# Redesigning a nanobody against a Bacteroidota thioredoxin

The surface covered by this nanobody lies beside the active-site cysteines of a thioredoxin from Bacteroidota. It consists mostly of loops, with a few helical residues, and mixes an exposed tryptophan with acidic, polar and aliphatic side chains.

Target sequence: MGAVPESEKIVTLTDKNYQNQIKKGVVMVDFWAEWCMPCKVMGPVLNDLAEDDNFKPTVAKLNVDHFQSVSQKFGIRGIPTIILFKDGKEVDRIVGVKPKDFLIKAANKHV

Starting nanobody: QVQLVESGGGLVQAGGSLRLSCAASGFTISGAYMAWYRQAPGKEREWVAAIYGPGGTTRYADSVKGRFTISRDNAKNTVYLQMNSLKPEDTAVYYCNVRLIRSSYLGPAYWGQGTQVTVSA

Structure prediction before any mutation:
Amino acid sequence: MGAVPESEKIVTLTDKNYQNQIKKGVVMVDFWAEWCMPCKVMGPVLNDLAEDDNFKPTVAKLNVDHFQSVSQKFGIRGIPTIILFKDGKEVDRIVGVKPKDFLIKAANKHV
Amino acid sequence: QVQLVESGGGLVQAGGSLRLSCAASGFTISGAYMAWYRQAPGKEREWVAAIYGPGGTTRYADSVKGRFTISRDNAKNTVYLQMNSLKPEDTAVYYCNVRLIRSSYLGPAYWGQGTQVTVSA
Repeated sequence: MGAVPESEKIVTLTDKNYQNQIKKGVVMVDFWAEWCMPCKVMGPVLNDLAEDDNFKPTVAKLNVDHFQSVSQKFGIRGIPTIILFKDGKEVDRIVGVKPKDFLIKAANKHV
Repeated sequence: QVQLVESGGGLVQAGGSLRLSCAASGFTISGAYMAWYRQAPGKEREWVAAIYGPGGTTRYADSVKGRFTISRDNAKNTVYLQMNSLKPEDTAVYYCNVRLIRSSYLGPAYWGQGTQVTVSA
């Protein structure tokens, strides 16, 4: 085990809580799966963002296998995929691995 | 041509045990994400357990952790779910599921027909 533990500030989404969690403000949701090796590359990046007091969006994750109905609702076809929500509405979608600076720039368009 | 056939369901008293089997054909299970889901009446289908990767990594839903064990026999191309200490809330149709792992592509999942598990008080 060489991975850094997931930040406690990252919100874990489920089929029961995701609507409330994305309803207000800017929320960055990472769609991922356990078998997805590129998703593991995103883990440290998301931890850094969640721990960064200057990064205003909420960082959240949804496991696409545990909650297939949610991933289907949002049309997730490849992972990792990050969706930016603003007040419950999708405003950006980022497919594939991206560095921290890319994600900050994308989020800043909507804060 | 991918087929999944579940068996081993039935009626059991609370505290009892059952072993479910999922016989796979049309693909090799060692290279796949294999999972069990269940659906109770009036509820959405929920993820229960999964096994994947060359080392047979296992994962469990909190509601079954410590009571259920997923395993596989690659030679028989079969996945198992050993269910111990069964409770009435475990009553559901249990489905075998596969996702053929292919890089970052989230392709279709394939499902078996399901096997009924009924746990009486």

Residues are numbered sequentially along each chain, without an antibody numbering scheme. All structures and outcomes here are computed predictions, untested by experiment.

Initially, the binder's Tyr33, Tyr52, Arg99, Ile101 and Leu106 surround the target's Trp35, while its framework meets the target's Asp65, His66 and Gln68. Each candidate is made from, and compared with, the best design so far, called the template.

## Tryptophan in place of Tyr52, phenylalanine in place of Leu100

The binder's Tyr52, in CDR2, rests against the target's Glu34 and Trp35; Leu100, in CDR3, has no lasting target contact. As long as both replacements are included, the binder is predicted to outbind the starting design, so this candidate becomes the template.

Trp52 keeps the same partners, and Phe100 gains none. Hydrogen bonds appear from the binder's Tyr33 to the target's Asp65, and from Asn97 and Arg99 to the target's Gln68. A broader ring may cover the surface better, but neither replacement can be credited alone.

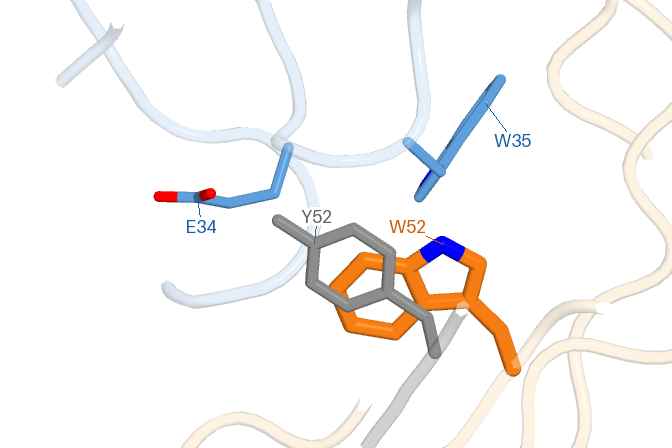
Tryptophan (orange) in place of Tyr52 (gray), beside the target's Glu34 and Trp35 (blue). Throughout, dashed lines are the polar contacts of just the one model drawn; the text goes by what most predictions agree on, which may be fewer bonds.

## Phenylalanine in place of Arg99

In the template, Arg99 of CDR3 hydrogen-bonds to the target's Gln68. Bearing phenylalanine here, the binder is predicted to bind far less strongly.

No reliable pose emerges. The ring offers neither hydrogen bonds nor a positive charge, which probably matters near the target's Gln68 and Asp65.

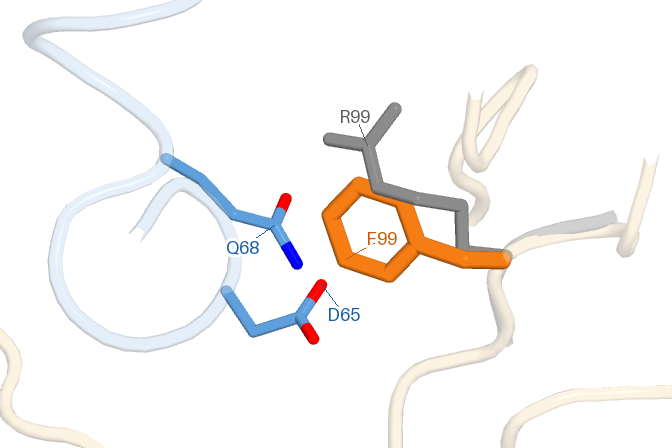
Phenylalanine in place of Arg99, laid onto the template's pose, with the target's Asp65 and Gln68.

## Leucine in place of both Tyr33 and Arg99

Tyr33, in CDR1, lies against the target's Trp35 and Asp65 and hydrogen-bonds to the latter; Arg99 bonds to the target's Gln68. The modelled interaction of the double-leucine variant loses much of the template's strength.

Its placement is uncertain. Removing two polar groups from a polar patch is a plausible cause, though their shares cannot be separated.

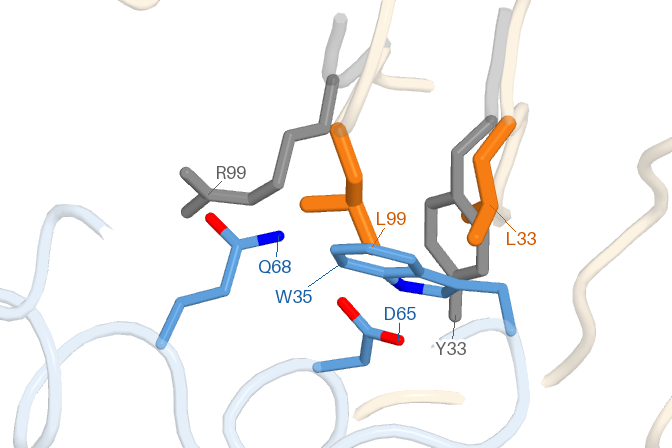
Leucines in place of Tyr33 and Arg99, laid onto the template's pose, with the target's Trp35, Asp65 and Gln68.

## Tyrosine in place of Trp52, proline in place of Arg102

The binder's Trp52 covers the target's Glu34 and Trp35, while Arg102, in CDR3, makes no persistent contact. With these replacements included, the binder is expected to underperform the template badly.

No dependable pose is found. Since the starting design accommodates Tyr52, suspicion falls on proline restricting the loop's backbone, but it is not tested alone.

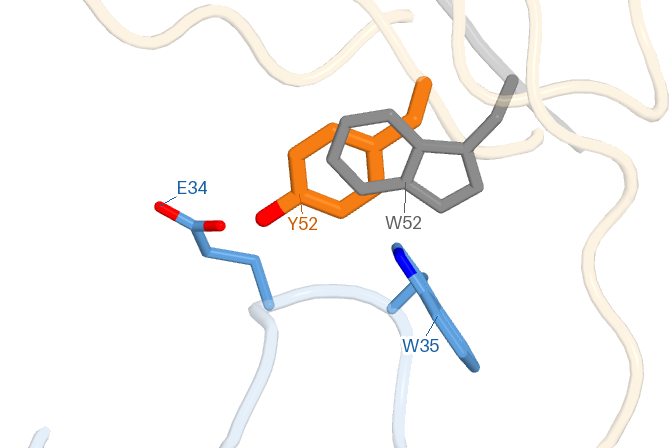
Tyrosine in place of Trp52, with the target's Glu34 and Trp35.

## Tyrosine in place of Arg59, arginine in place of Tyr105

Arg59, in CDR2, lies along the target's Glu34 and forms a salt bridge with it. Tyr105, in CDR3, only grazes the target's Trp35, Arg77 and Gly78. Bearing both replacements, the binder has a much weaker predicted hold.

Its position is unresolved. The pair removes a salt bridge and puts a positive charge near the target's Arg77; either could contribute.

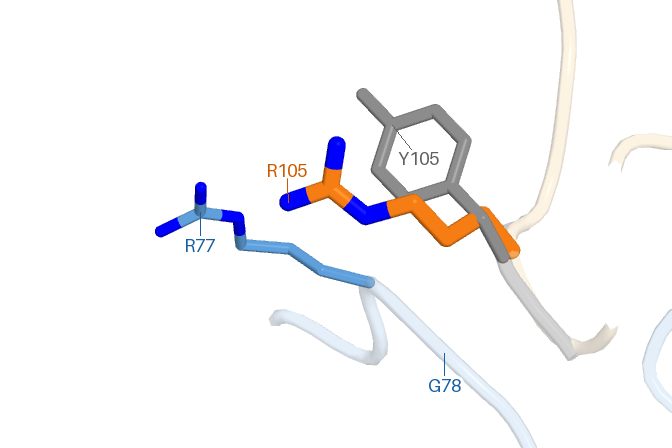
Arginine in place of Tyr105, with the target's Arg77 and Gly78.

## Tyrosine in place of Arg99, leucine in place of Ser104

Arg99 bonds to the target's Gln68, and Ser104, also in CDR3, shares a backbone hydrogen bond with the target's Ile79. This variant's computed interaction loses considerable strength against the template.

There is no trustworthy pose. Leucine could still make the backbone bond, and every candidate lacking Arg99 fares similarly, so losing the arginine is the likelier cause.

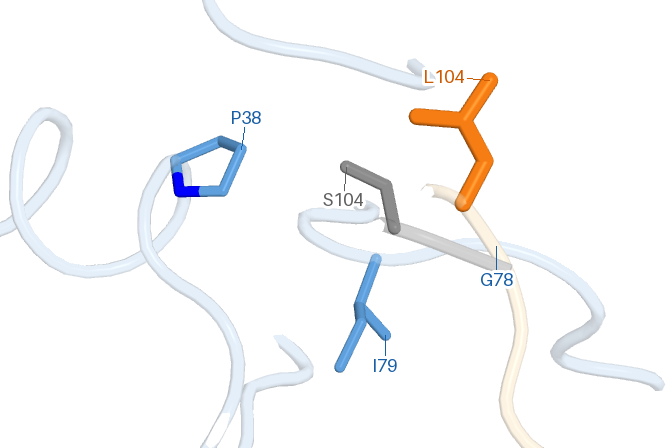
Leucine in place of Ser104, laid onto the template's pose, with the target's Pro38, Gly78 and Ile79.

## Leucine in place of Tyr105

The binder's Tyr105 brushes the target's Trp35, Arg77 and Gly78. As long as leucine is included, the binder is predicted to underperform the template.

Leu105 touches the same residues lightly. The binder's Leu106 gains contact with the target's Ile79, while Tyr33 loses its hydrogen bond to the target's Asp65. These contacts explain little; perhaps an aromatic ring supports the loop better.

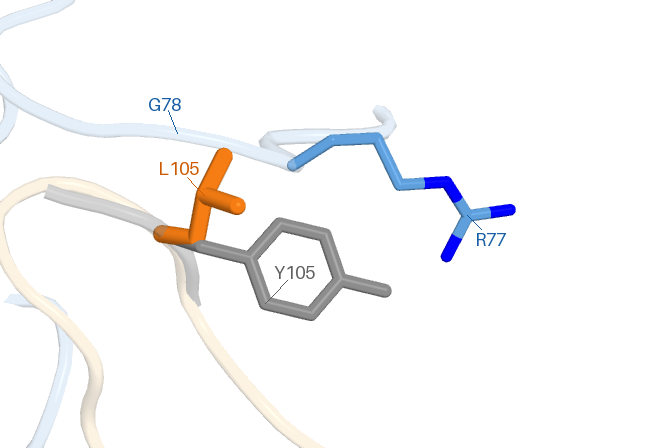
Leucine in place of Tyr105, with the target's Arg77 and Gly78.

## Arginine in place of Tyr33, phenylalanine in place of Tyr105

Tyr33 leans on the target's Trp35 and Asp65, hydrogen-bonding to the latter, and Tyr105 skims the target's Trp35, Arg77 and Gly78. Bearing both replacements, the binder binds with essentially unchanged predicted strength. The template stays.

Arg33 preserves the packing and forms a salt bridge with the target's Asp65, while Phe105 still brushes the target's Trp35 and Arg77. The binder's Arg59 loses its bridge to the target's Glu34, so gain and loss may cancel.

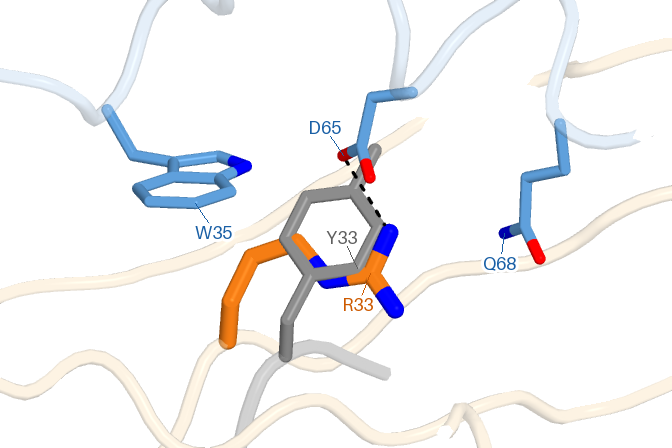
Arginine in place of Tyr33, with the target's Trp35, Asp65 and Gln68.

## Aspartate in place of Ile101

Ile101, in CDR3, presses against the target's Trp35. The aspartate variant's interaction is predicted to lose a great deal of strength.

No convincing pose results. A carboxylate is costly to strip of water and probably makes a poor substitute for hydrocarbon against the indole ring.

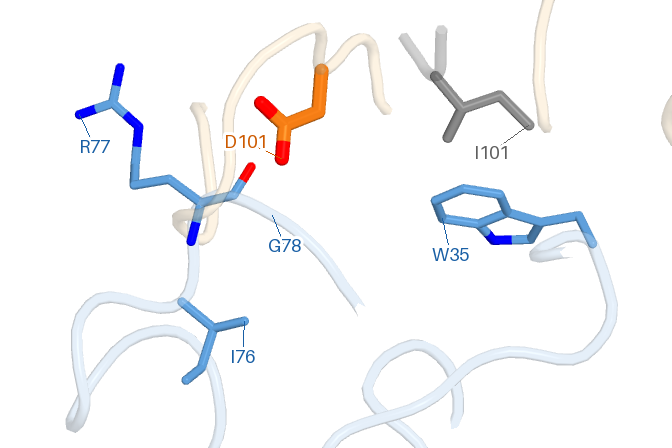
Aspartate in place of Ile101, laid onto the template's pose, with the target's Trp35, Ile76, Arg77 and Gly78.

## Leucine in place of Ala109

Ala109, in CDR3, just reaches the target's Gln68. With leucine included, the binder is expected to track the template closely, and the replacement is not kept.

Leu109 settles against that glutamine, and Leu106 reaches the target's Ile79. However, the binder's Tyr33 and Arg99 lose their hydrogen bonds to the target's Asp65 and Gln68, respectively, possibly offsetting the added packing.

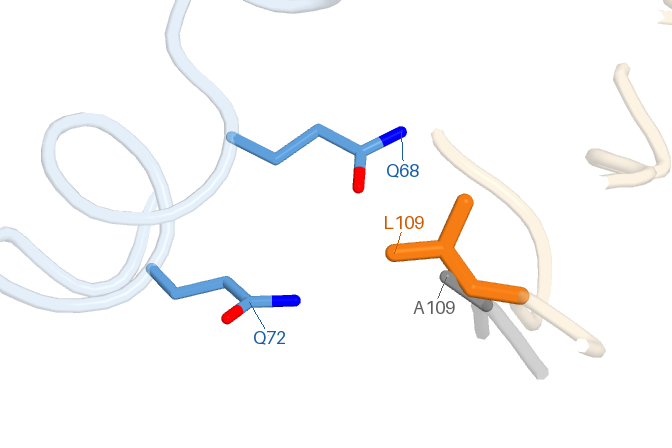
Leucine in place of Ala109, with the target's Gln68 and Gln72.

## Serine in place of Ala109

The template still has Ala109 in faint contact with the target's Gln68. Bearing serine, the binder is predicted to bind more strongly, and this candidate becomes the template.

Ser109 hydrogen-bonds to the glutamine. Its amide appears to benefit more from a small polar partner than from extra hydrocarbon.

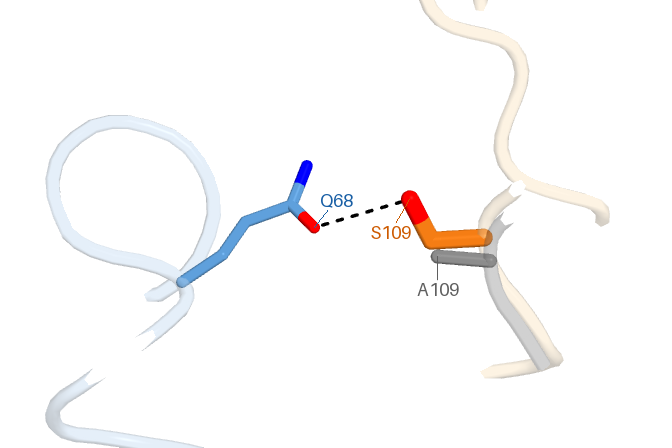
Serine in place of Ala109, with the target's Gln68.

## Isoleucine in place of Leu106

Leu106, in CDR3, nestles among the target's Trp35, Val64, Ile76 and Arg77, making a backbone hydrogen bond with Arg77. The isoleucine variant's modelled interaction keeps roughly the template's strength, and leucine stays.

Ile106 retains the backbone bond and trades the target's Ile76 for Ile79. The binder's Arg99 gains a hydrogen bond to the backbone of the target's Val64. This hydrophobic site seems to accept either branching pattern.

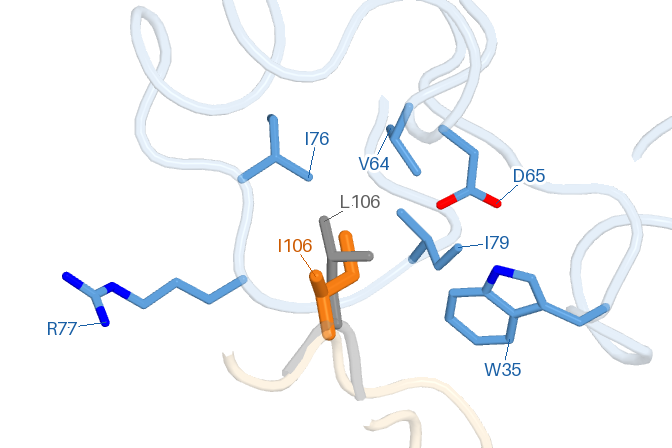
Isoleucine in place of Leu106, with the target's Trp35, Val64, Asp65, Ile76, Arg77 and Ile79.

## Aspartate in place of Tyr105

The binder's Tyr105 now lightly touches the target's Trp35 and Arg77. As long as aspartate is included, the binder is predicted to fall short of the template.

Asp105 keeps those slight contacts but forms no salt bridge with the arginine. As with leucine, the contacts leave the decline unexplained, and the missing ring may matter.

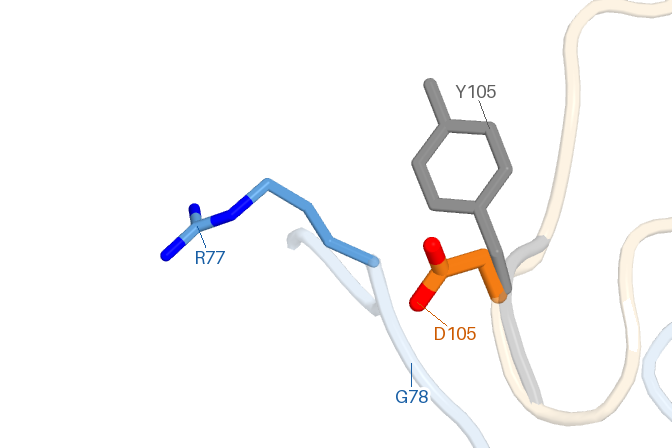
Aspartate in place of Tyr105, with the target's Arg77 and Gly78.

## Glutamate in place of Ile101

The binder's Ile101 sits against the target's Trp35. Bearing glutamate, the binder is expected to bind much less strongly.

Glu101 still contacts the ring, so contact alone is evidently insufficient. Both acidic replacements suggest that negative charge is unwelcome here.

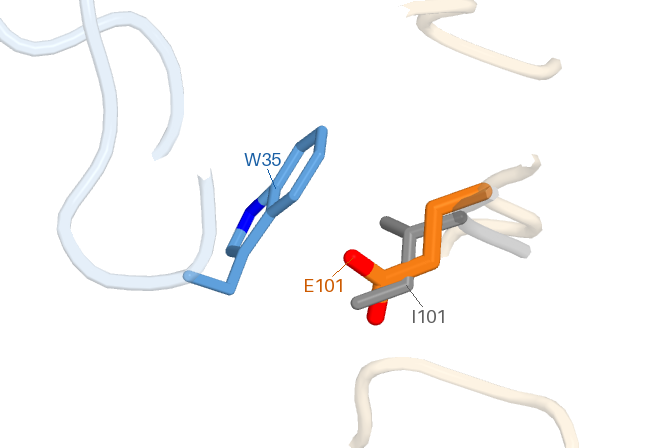
Glutamate in place of Ile101, with the target's Trp35.

## Asparagine in place of Tyr33

In this template, the binder's Tyr33 rests on the target's Trp35 and Asp65. The asparagine variant's computed interaction loses strength sharply.

Asn33 hydrogen-bonds to the aspartate but gives up the packing against both residues. Tyrosine and arginine each span that surface, suggesting that reach matters more than a single hydrogen bond.

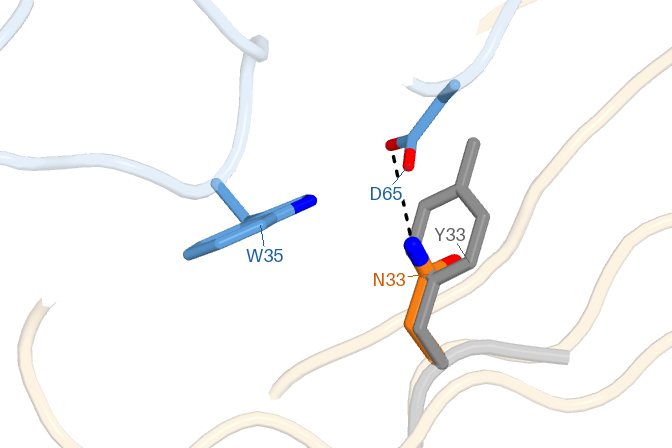
Asparagine in place of Tyr33, with the target's Trp35 and Asp65.

## Serine in place of Asn97

Asn97, at the base of CDR3, hydrogen-bonds to the target's Gln68. With serine included, the binder is predicted to outbind the template, and this candidate takes over that role.

Ser97 has no sustained target contact, but the binder's Arg99 now lies against the target's Trp35, and Leu106 adds the target's Ile79. The smaller side chain may let the loop settle more closely, while the binder's Tyr37 and Ser109 still serve the glutamine.

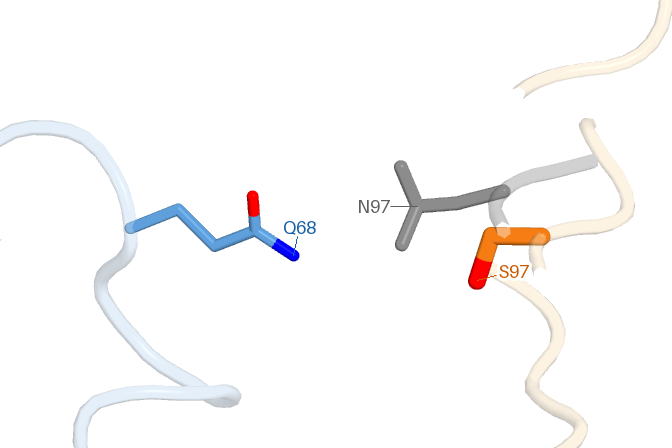
Serine in place of Asn97, with the target's Gln68.

## Glutamate in place of Leu106

The binder's Leu106 now contacts the target's Trp35, Val64, Ile76, Arg77 and Ile79, and retains its backbone bond to Arg77. Bearing glutamate, the binder binds far more weakly in the prediction.

No credible pose is obtained. Burying a charge among hydrophobic side chains is probably too costly, even with the target's Arg77 nearby.

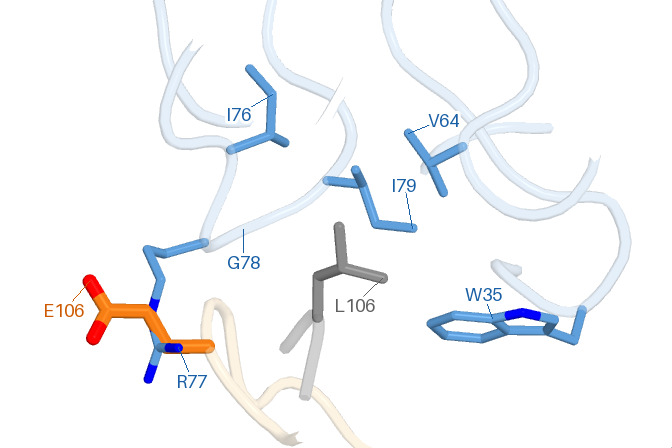
Glutamate in place of Leu106, laid onto the template's pose, with the target's Trp35, Val64, Ile76, Arg77, Gly78 and Ile79.

## Alanine in place of Leu106

The binder's Leu106 fills that same site, its backbone paired with the target's Arg77. The alanine variant's predicted interaction falls far below the template's strength.

The pose shifts. Ala106 lies only against the target's Trp35 and moves its backbone bond to the target's Ile79. The binder's Tyr33, Tyr37 and Glu44 find new hydrogen bonds, but Tyr33, Tyr37 and Trp52 each lose an earlier contact. A methyl group is probably too small to anchor the loop.

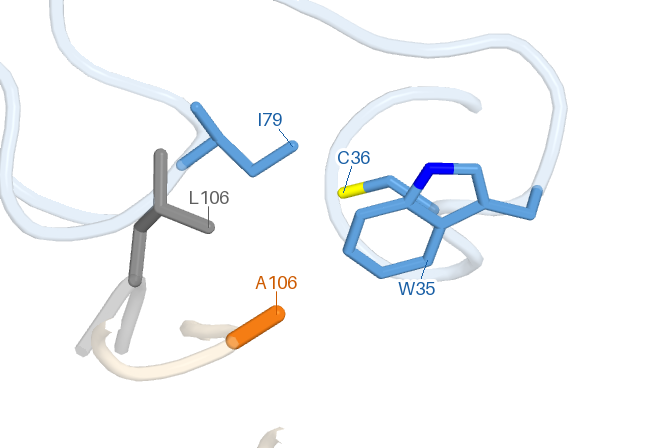
Alanine in place of Leu106, with the old binder laid onto the new pose and the target's Trp35, Cys36 and Ile79.

## Tyrosine in place of Ser104

The binder's Ser104 pairs its backbone with the target's Ile79. As long as tyrosine is included, the binder is expected to stay level with the template, which is retained.

Tyr104 preserves that bond and lies against the target's Pro38, Pro80 and Gly96, while Leu106 adds the target's Gly78. The extra contacts bring no clear benefit, suggesting that the backbone matters most here.

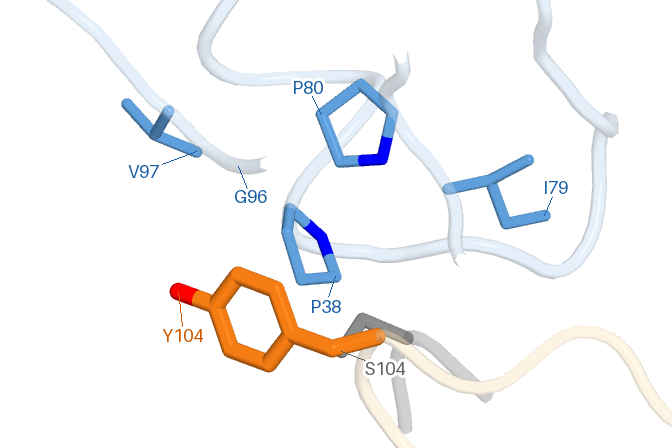
Tyrosine in place of Ser104, with the target's Pro38, Ile79, Pro80, Gly96 and Val97.

## The resulting design

The best design carries tryptophan in place of Tyr52, phenylalanine in place of Leu100, serine in place of Ala109 and serine in place of Asn97. It is predicted to bind far better than the starting nanobody, through a confidently modelled interface.

Final sequence: QVQLVESGGGLVQAGGSLRLSCAASGFTISGAYMAWYRQAPGKEREWVAAIWGPGGTTRYADSVKGRFTISRDNAKNTVYLQMNSLKPEDTAVYYCSVRFIRSSYLGPSYWGQGTQVTVSA

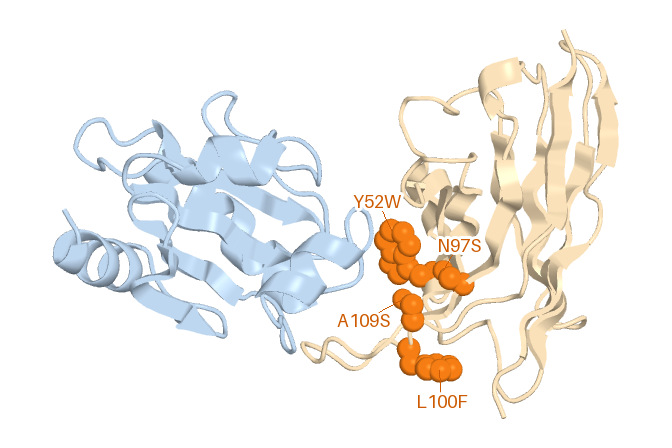
The final complex, with the target pale blue, the binder pale orange and side chains that differ from the start as orange spheres.

## What this target wants from a binder

The predictions favor enclosing the target's Trp35 with substantial side chains. Binder position 106 needs a branched hydrophobe, leucine or isoleucine, and position 101 favors isoleucine over either acid. Position 33 suits a long side chain reaching both the target's Trp35 and Asp65. Trp52 completes this cover, although its benefit is not separated from that of Phe100.

Around the polar patch, the predictions favor the binder's Arg99, which finally forms a salt bridge with the target's Asp65, along with Ser109 bonding to the target's Gln68 and a small serine at 97. The binder's Tyr37, Trp47 and Arg59 maintain further contacts, and the backbones at 104 and 106 pair with the target's Ile79 and Arg77. An aromatic ring seems preferable at binder position 105, despite its slight contact.

The predictions argue against acids at binder positions 101, 105 and 106, short side chains at 33 or 106, giving up Arg99 and, less certainly, proline at 102. Added bulk at 104 or 109 makes more contact without a clear predicted gain.